The target is a bacterial protein containing a DUF86 domain.

Target sequence: MREIRDYLADIKIECEYLISRSKGLGYEEFIQNEELKRAFVRSLEVIGEAAKHIPEELREKFAKIKWKNVVAMRNVLIHEYFGVDYKVIWKTVKVRIPELYGVIMDMIEEVDKSQKGGCG

The starting design is a helical minibinder of 83 residues: ESYFARLLRSYLAKDPDRARRERLVRDLARGHREVRALGGRITEEAVEEYYRRIARRNGYSERQVDLIVQFIMIIIDVIDAEQ

Predicted complex (target, then binder):
């Protein structure tokens, strides 16, 4: 449980960064900023890697999120065969990340309610 | 040309085999229209396998097929969210 909560917290932090940094930003500004493009890719990679560690039973309770896609984002972003599509990255950040953030906060609350008891 | 096809073509731009790339985009765009026409009568697993078979028969390696299908499922999700 403690390790699960740590992974959820990692996702939460990255979502907060993506939401805050993209607020008031246009796509043209994003695409012209090389450091920002790298930062957004890294945040999505961290989110995808952390999501791999969420137990299936917990994912099923929060199936509004397409977890296979969240996990797959890392694979799609880091390879040598195909390009990085920054428009897809941008749309993911603007459309899907706010939704993920809301669900992550609900998941953290669920995990916290299940606090470790003195089970033997 | 559909938005799905444009995103897919952009993703495949580093593949130097233009004929293969264009055939794959055409076949996957057709497949996407067919899947949408089913209106949810097909499981997500079956959709993934359908796209996987299309990519495989177009001469891509299993590793490339995996990436292509994962990318397709992500962009479908993004396109659906915009509607």
């Amino acid at each position: 449980m403690r390790e699960i909560r740590d992974y959820l917290a990692d996702i939460k932090i990255e979502c907060e960064y993506l939401i805050s940094r993209s607020k008031g930003l246009g796509y043209e500004e994003f695409i012209q900023n090389e450091e920002l493009k790298r930062a957004f890719v890294r945040s999505l990679e961290v989110i995808g890697e952390a999501a791999k560690h969420i137990p299936e039973e917990l994912r099923e309770k929060f199936a509004k999120i397409k977890w296979k896609n969240v996990v797959a984002m890392r694979n799609v972003l880091i390879h040598e065969y195909f390009g990085v599509d920054y428009k897809v990255i941008w749309k993911t950040v603007k459309v899907r990340i706010p939704e993920l953030y809301g669900v992550i906060m609900d998941m953290i609350e669920e995990v916290d309610k299940s606090q470790k008891g003195g089970c033997g | 040309e559909s938005y799905f096809a444009r995103l897919l073509r952009s993703y495949l731009a580093k593949d130097p085999d233009r004929a293969r790339r264009e055939r794959l985009v055409r076949d996957l765009a057709r497949g996407h229209r067919e899947v949408r026409a089913l209106g949810g009568r097909i499981t997500e697993e079956a959709v993934e396998e359908y796209y996987r078979r299309i990519a495989r028969r177009n001469g891509y390696s299993e590793r490339q097929v995996d990436l292509i299908v994962q990318f397709i499922m992500i962009i479908i999700d993004v396109i659906d969210a915009e509607q």

The site spans two target helices and the loop between them. Target residues A72, M73, V76 and V88 offer nonpolar surface, the loop presents Y81, F82, G83 and V84, and K66, K68, K91 and R96 add positive charge. The binder meets this site mainly with its first and fourth helices. All structures and binding effects here are computational predictions, and none comes from experiment.

The first candidate carries Y3E, in the binder's first helix, and is predicted to bind far better than the start. The tyrosine rests against target K91, whereas the glutamate forms a salt bridge with it. Charge pairing probably accounts for the gain, although binder Y11 also shifts away from target H79 toward G83 and V84. This candidate becomes the incumbent, the design on which the next mutation is made.

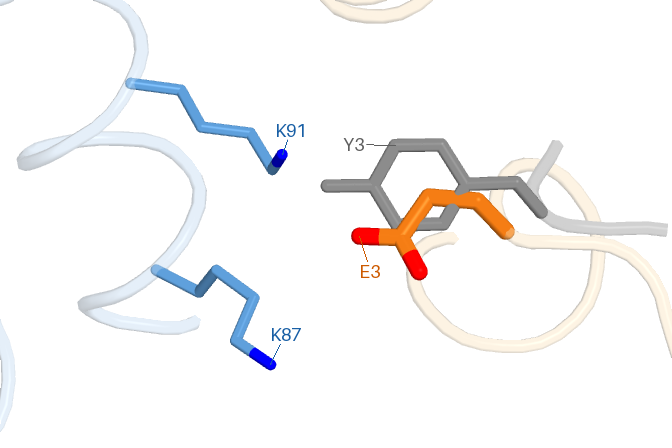
Y3E beside target K87 and K91, with the old side chain in gray, the new one in orange and target residues in blue. Each close-up shows one of several predicted models, with close polar atoms joined by dashes; some don't hold up in repeat predictions, and the text doesn't count them.

With I74E, in the fourth helix, predicted affinity decreases sharply. The isoleucine lies against target A72, M73 and V76, and with glutamate the model finds no reliable placement for the binder. The likely cause is the cost of burying a charge on nonpolar surface. I74 stays.

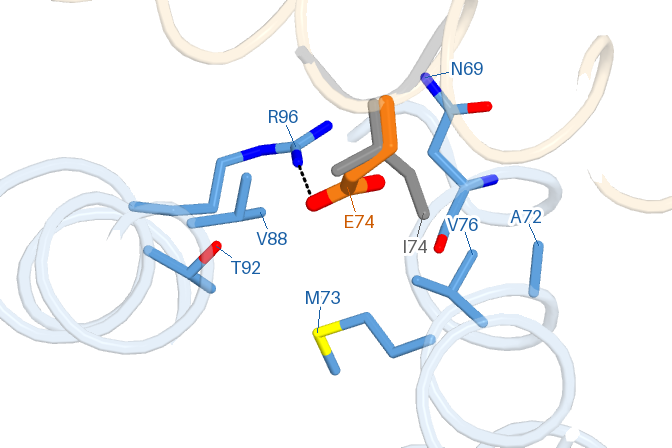
I74E with nearby target residues, including A72, M73 and V76.

Y11T, in the first helix, performs about as well as the incumbent in silico. Threonine gives up the ring's contacts with target F82 and V84 but preserves the backbone-to-backbone hydrogen bond with G83. This suggests that tyrosine's packing brings little net benefit. The mutation is not carried forward.

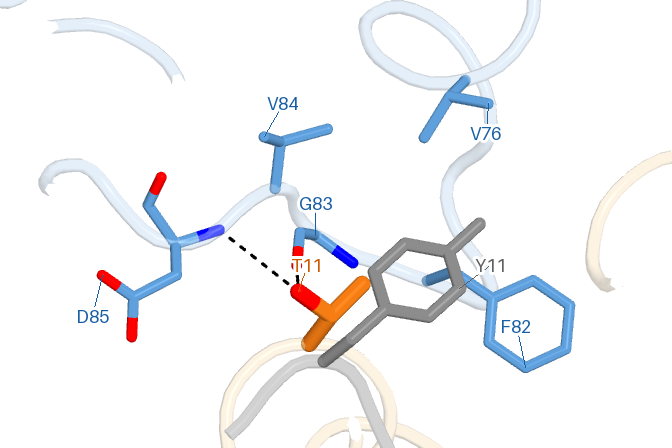
Y11T with target V76 and the loop from F82 to D85.

Y11F, at the same position, is predicted to bind better. Phenylalanine retains the contacts with target F82, G83 and V84, including the backbone hydrogen bond, and also reaches V76. Without the hydroxyl, the ring may settle more easily among these nonpolar side chains. F11 joins E3 in the incumbent.

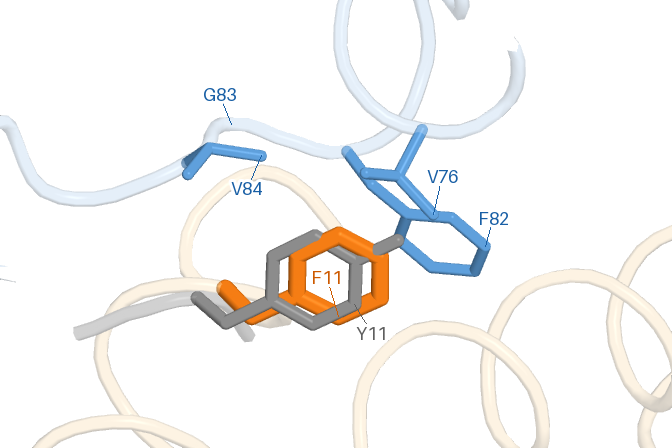
Y11F among target V76, F82, G83 and V84.

The I74L candidate is less likely to bind, by the model. Leucine still touches target A72 and M73 but loses the contact that isoleucine makes with N69 in the incumbent. The two side chains match in size and are similarly hydrophobic, so the position of the branch appears to matter. Isoleucine is retained.

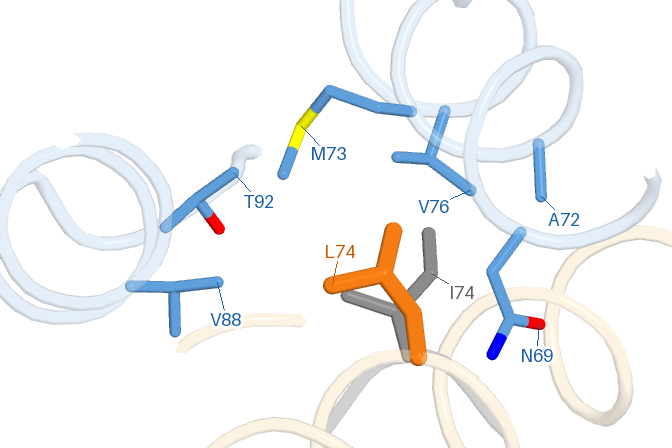
I74L and surrounding target residues, including N69, A72 and M73.

F11H underperforms the incumbent in silico. Histidine keeps the contact with target F82 and the backbone bond to G83, and it adds a hydrogen bond of its own to the G83 backbone. However, it no longer packs against V76, G83 or V84. The polar interaction seems a poor trade for that packing, and F11 stays.

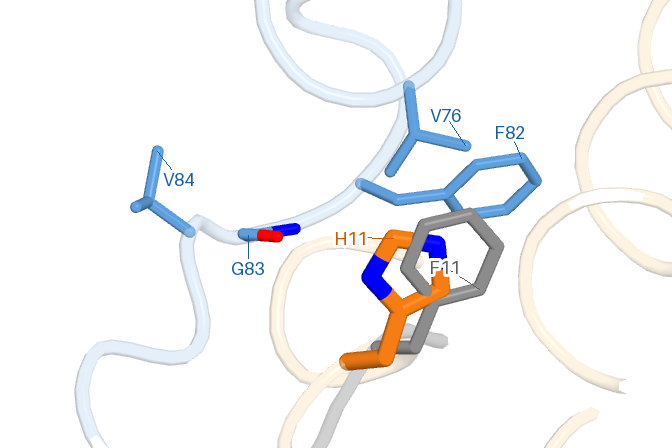
F11H alongside target V76, F82, G83 and V84.

I74W leaves predicted affinity about the same. Tryptophan keeps target M73, leaves N69 and A72, and extends to V76, L77, V84, V88 and I89, with a hydrogen bond to T92. Meanwhile, binder L67 loses its packing against target N75 and V76. The gains and losses may cancel, and the incumbent is unchanged.

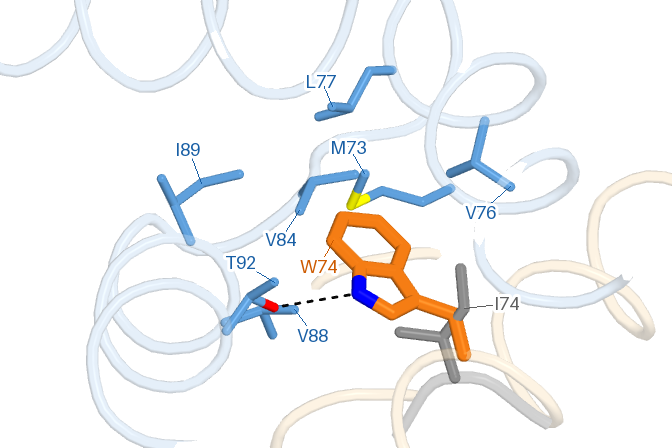
I74W with target M73, V76, L77, V84, V88, I89 and T92.

S10G, in the first helix, is predicted to bind much as the incumbent does. Serine only grazes target G83 and D85, and glycine stays marginally in touch with G83, so there is apparently little to lose. Serine remains.

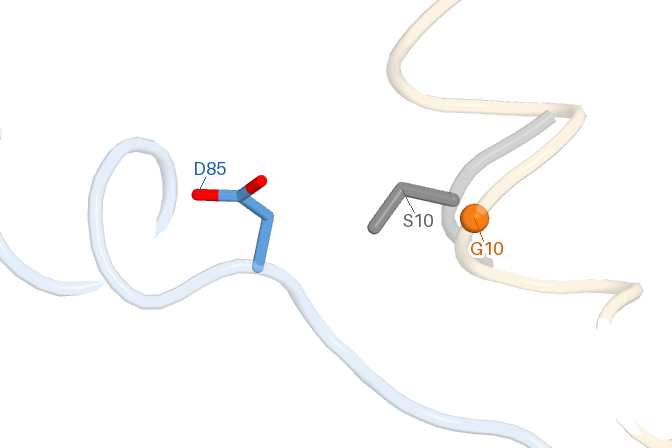
S10G near target D85.

For K14H, in the loop after the first helix, the model sees no real change in the likelihood of binding. Lysine leans on target Y81, while histidine makes only faint contact with Y81, F82 and G83. The lysine's packing appears dispensable, but histidine offers no advantage and is set aside.

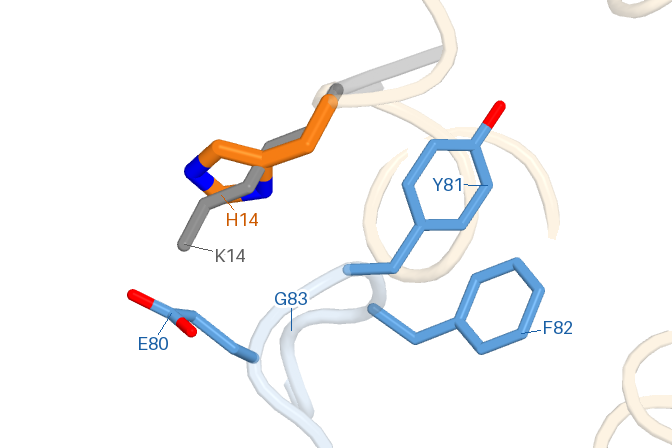
K14H beside the target loop from E80 to G83.

L7M, in the first helix, ties with the incumbent in silico. Methionine keeps leucine's contacts with target D85 and V88 and stretches to K87 and K91. At the same time, binder F11 loses packing against target G83 and V84, which may offset the longer reach. L7 is kept.

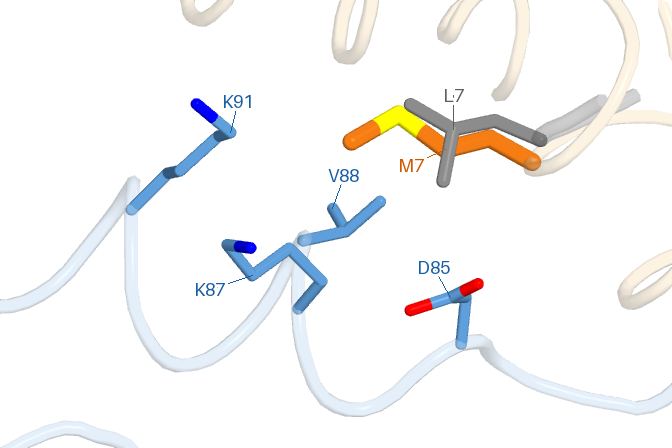
L7M with target D85, K87, V88 and K91.

Predicted affinity holds steady with K14G. Removing the side chain reduces the packing against target Y81 to a glancing contact. Together with the histidine result, this suggests that binder position 14 contributes little. The incumbent keeps its lysine.

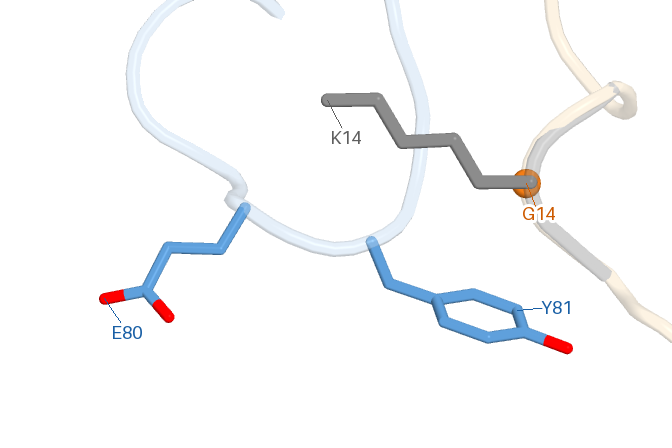
K14G near target E80 and Y81.

V78L, in the fourth helix, outperforms the incumbent in silico. Both side chains lie against target K91. Elsewhere, binder D77 gains contact with target K66, and binder R6 loses a salt bridge to target D85. The longer leucine may fit the hydrocarbon stem of K91 more closely, but the contacts do not clearly explain the gain. L78 is carried forward with E3 and F11.

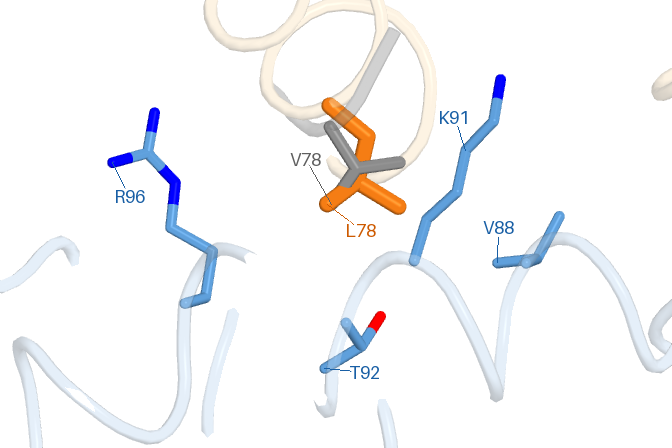
V78L with target V88, K91, T92 and R96.

The candidate with M73N, in the binder's fourth helix, is about as likely to bind as the incumbent, by the model. Methionine hardly reaches target N69, while asparagine makes a hydrogen bond with it that involves the backbone. Such a bond may be worth little where water competes for it. The mutation is not adopted.

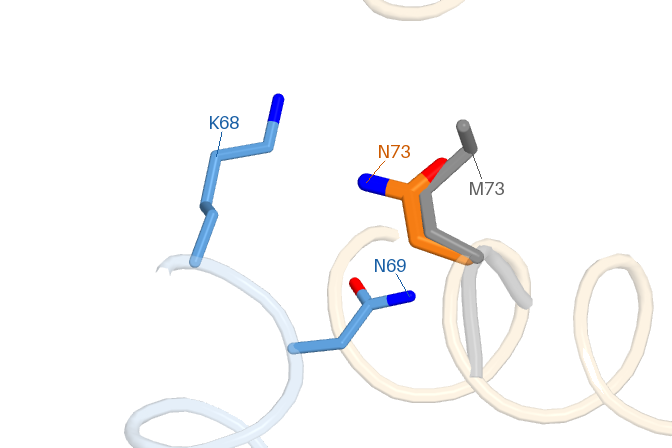
Binder M73N beside target K68 and N69.

F71L, also in the fourth helix, is predicted to bind worse. Phenylalanine sits against target V84 and V88, whereas leucine contacts V76 and F82 instead. Binder F11 also loses touch with target V84, and binder Q64 with target F82. The larger ring plausibly both covers the V84 and V88 surface and holds its neighbors in place. F71 stays.

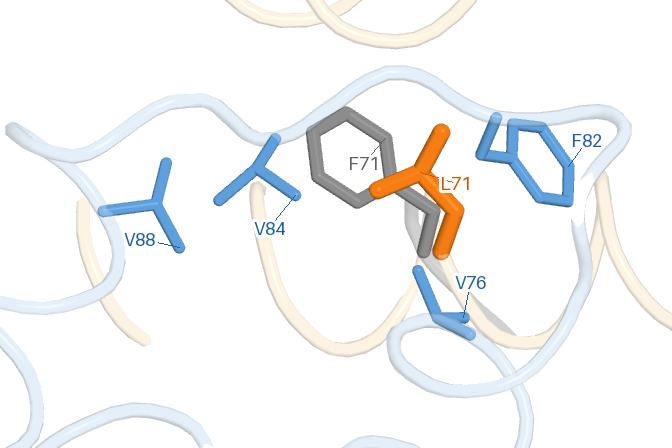
F71L among target V76, F82, V84 and V88.

E82Q, near the binder's C-terminus, has no clear effect on predicted affinity. The salt bridge to target K91 becomes a hydrogen bond, and the packing against that lysine persists. A neutral partner may suffice here because binder E3 already supplies a negative charge for K91. The incumbent retains E82.

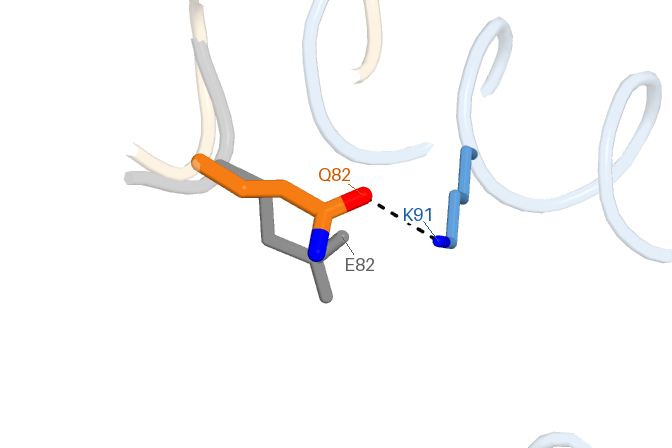
Binder E82Q next to target K91.

With F11V, the design is far less likely to bind, by the model. Valine touches target F82 and D85 but loses V76, V84 and the backbone hydrogen bond to G83. Threonine, which is similar in size, keeps that bond and matches tyrosine in an earlier background, so the steep drop may reflect losing the bond along with the packing. F11 is retained.

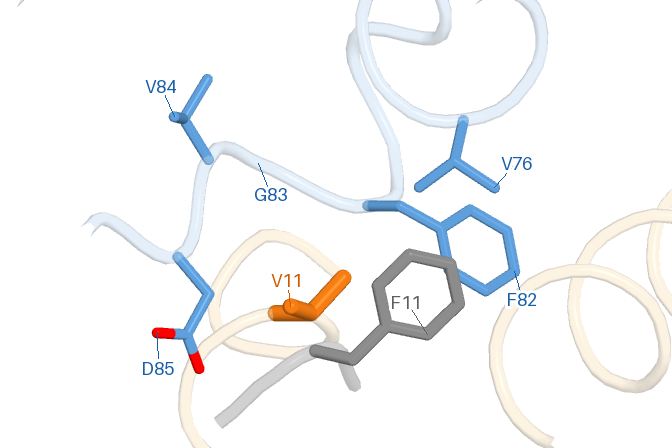
F11V with target V76, F82, G83, V84 and D85.

A46E, in the third helix, performs on a par with the incumbent in silico. Neither alanine nor glutamate makes a consistent contact with the target, which probably explains the lack of effect. The mutation is left out.

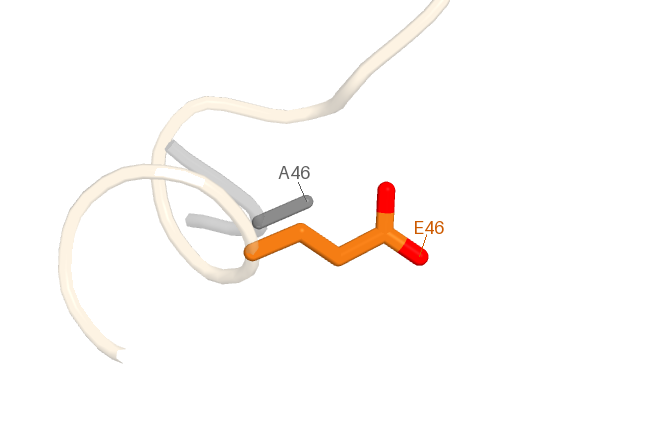
A46E, with no target residue close enough to be drawn.

The best design of the series is the V78L candidate, which combines Y3E, Y11F and V78L. It is predicted to bind far better than the start, and its interface is modelled with confidence.

Final sequence: ESEFARLLRSFLAKDPDRARRERLVRDLARGHREVRALGGRITEEAVEEYYRRIARRNGYSERQVDLIVQFIMIIIDLIDAEQ

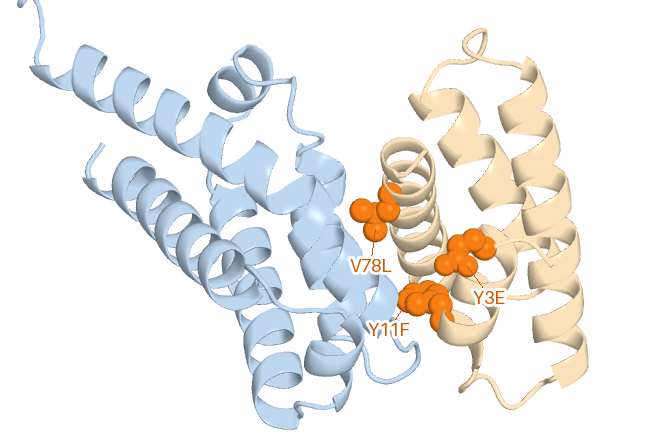
The final complex, with the target in pale blue, the binder in pale orange and the side chains of E3, F11 and L78 as orange spheres.

Against this target, the predictions favor a closely fitted nonpolar center bordered by acidic residues. Binder positions 11, 71 and 74 carry that center. Position 11 does best with phenylalanine, which contacts target V76, F82 and V84 while its backbone bonds to G83. Position 71 favors phenylalanine over leucine for covering target V84 and V88. Position 74 suits isoleucine against target N69, A72 and M73, and it tolerates tryptophan.

Around target K91, the predictions favor glutamate at binder position 3 and leucine at 78, with either glutamate or glutamine at 82. The final model also pairs binder E48 with target K68 and binder D77 with target K66 and R96, and it gathers binder L12, Q64, L67 and I68 around target F82, though no candidate tests these positions. The substitutions tried at binder positions 7, 10, 14, 46 and 73 make little predicted difference.

The mutations to avoid, by the model, are above all glutamate at 74 and valine at 11, followed by histidine at 11 and leucine at 71 or 74. In the center, hydrophobicity alone does not appear to be enough: the side chain also needs a shape that fits the target and preserves the contacts around it.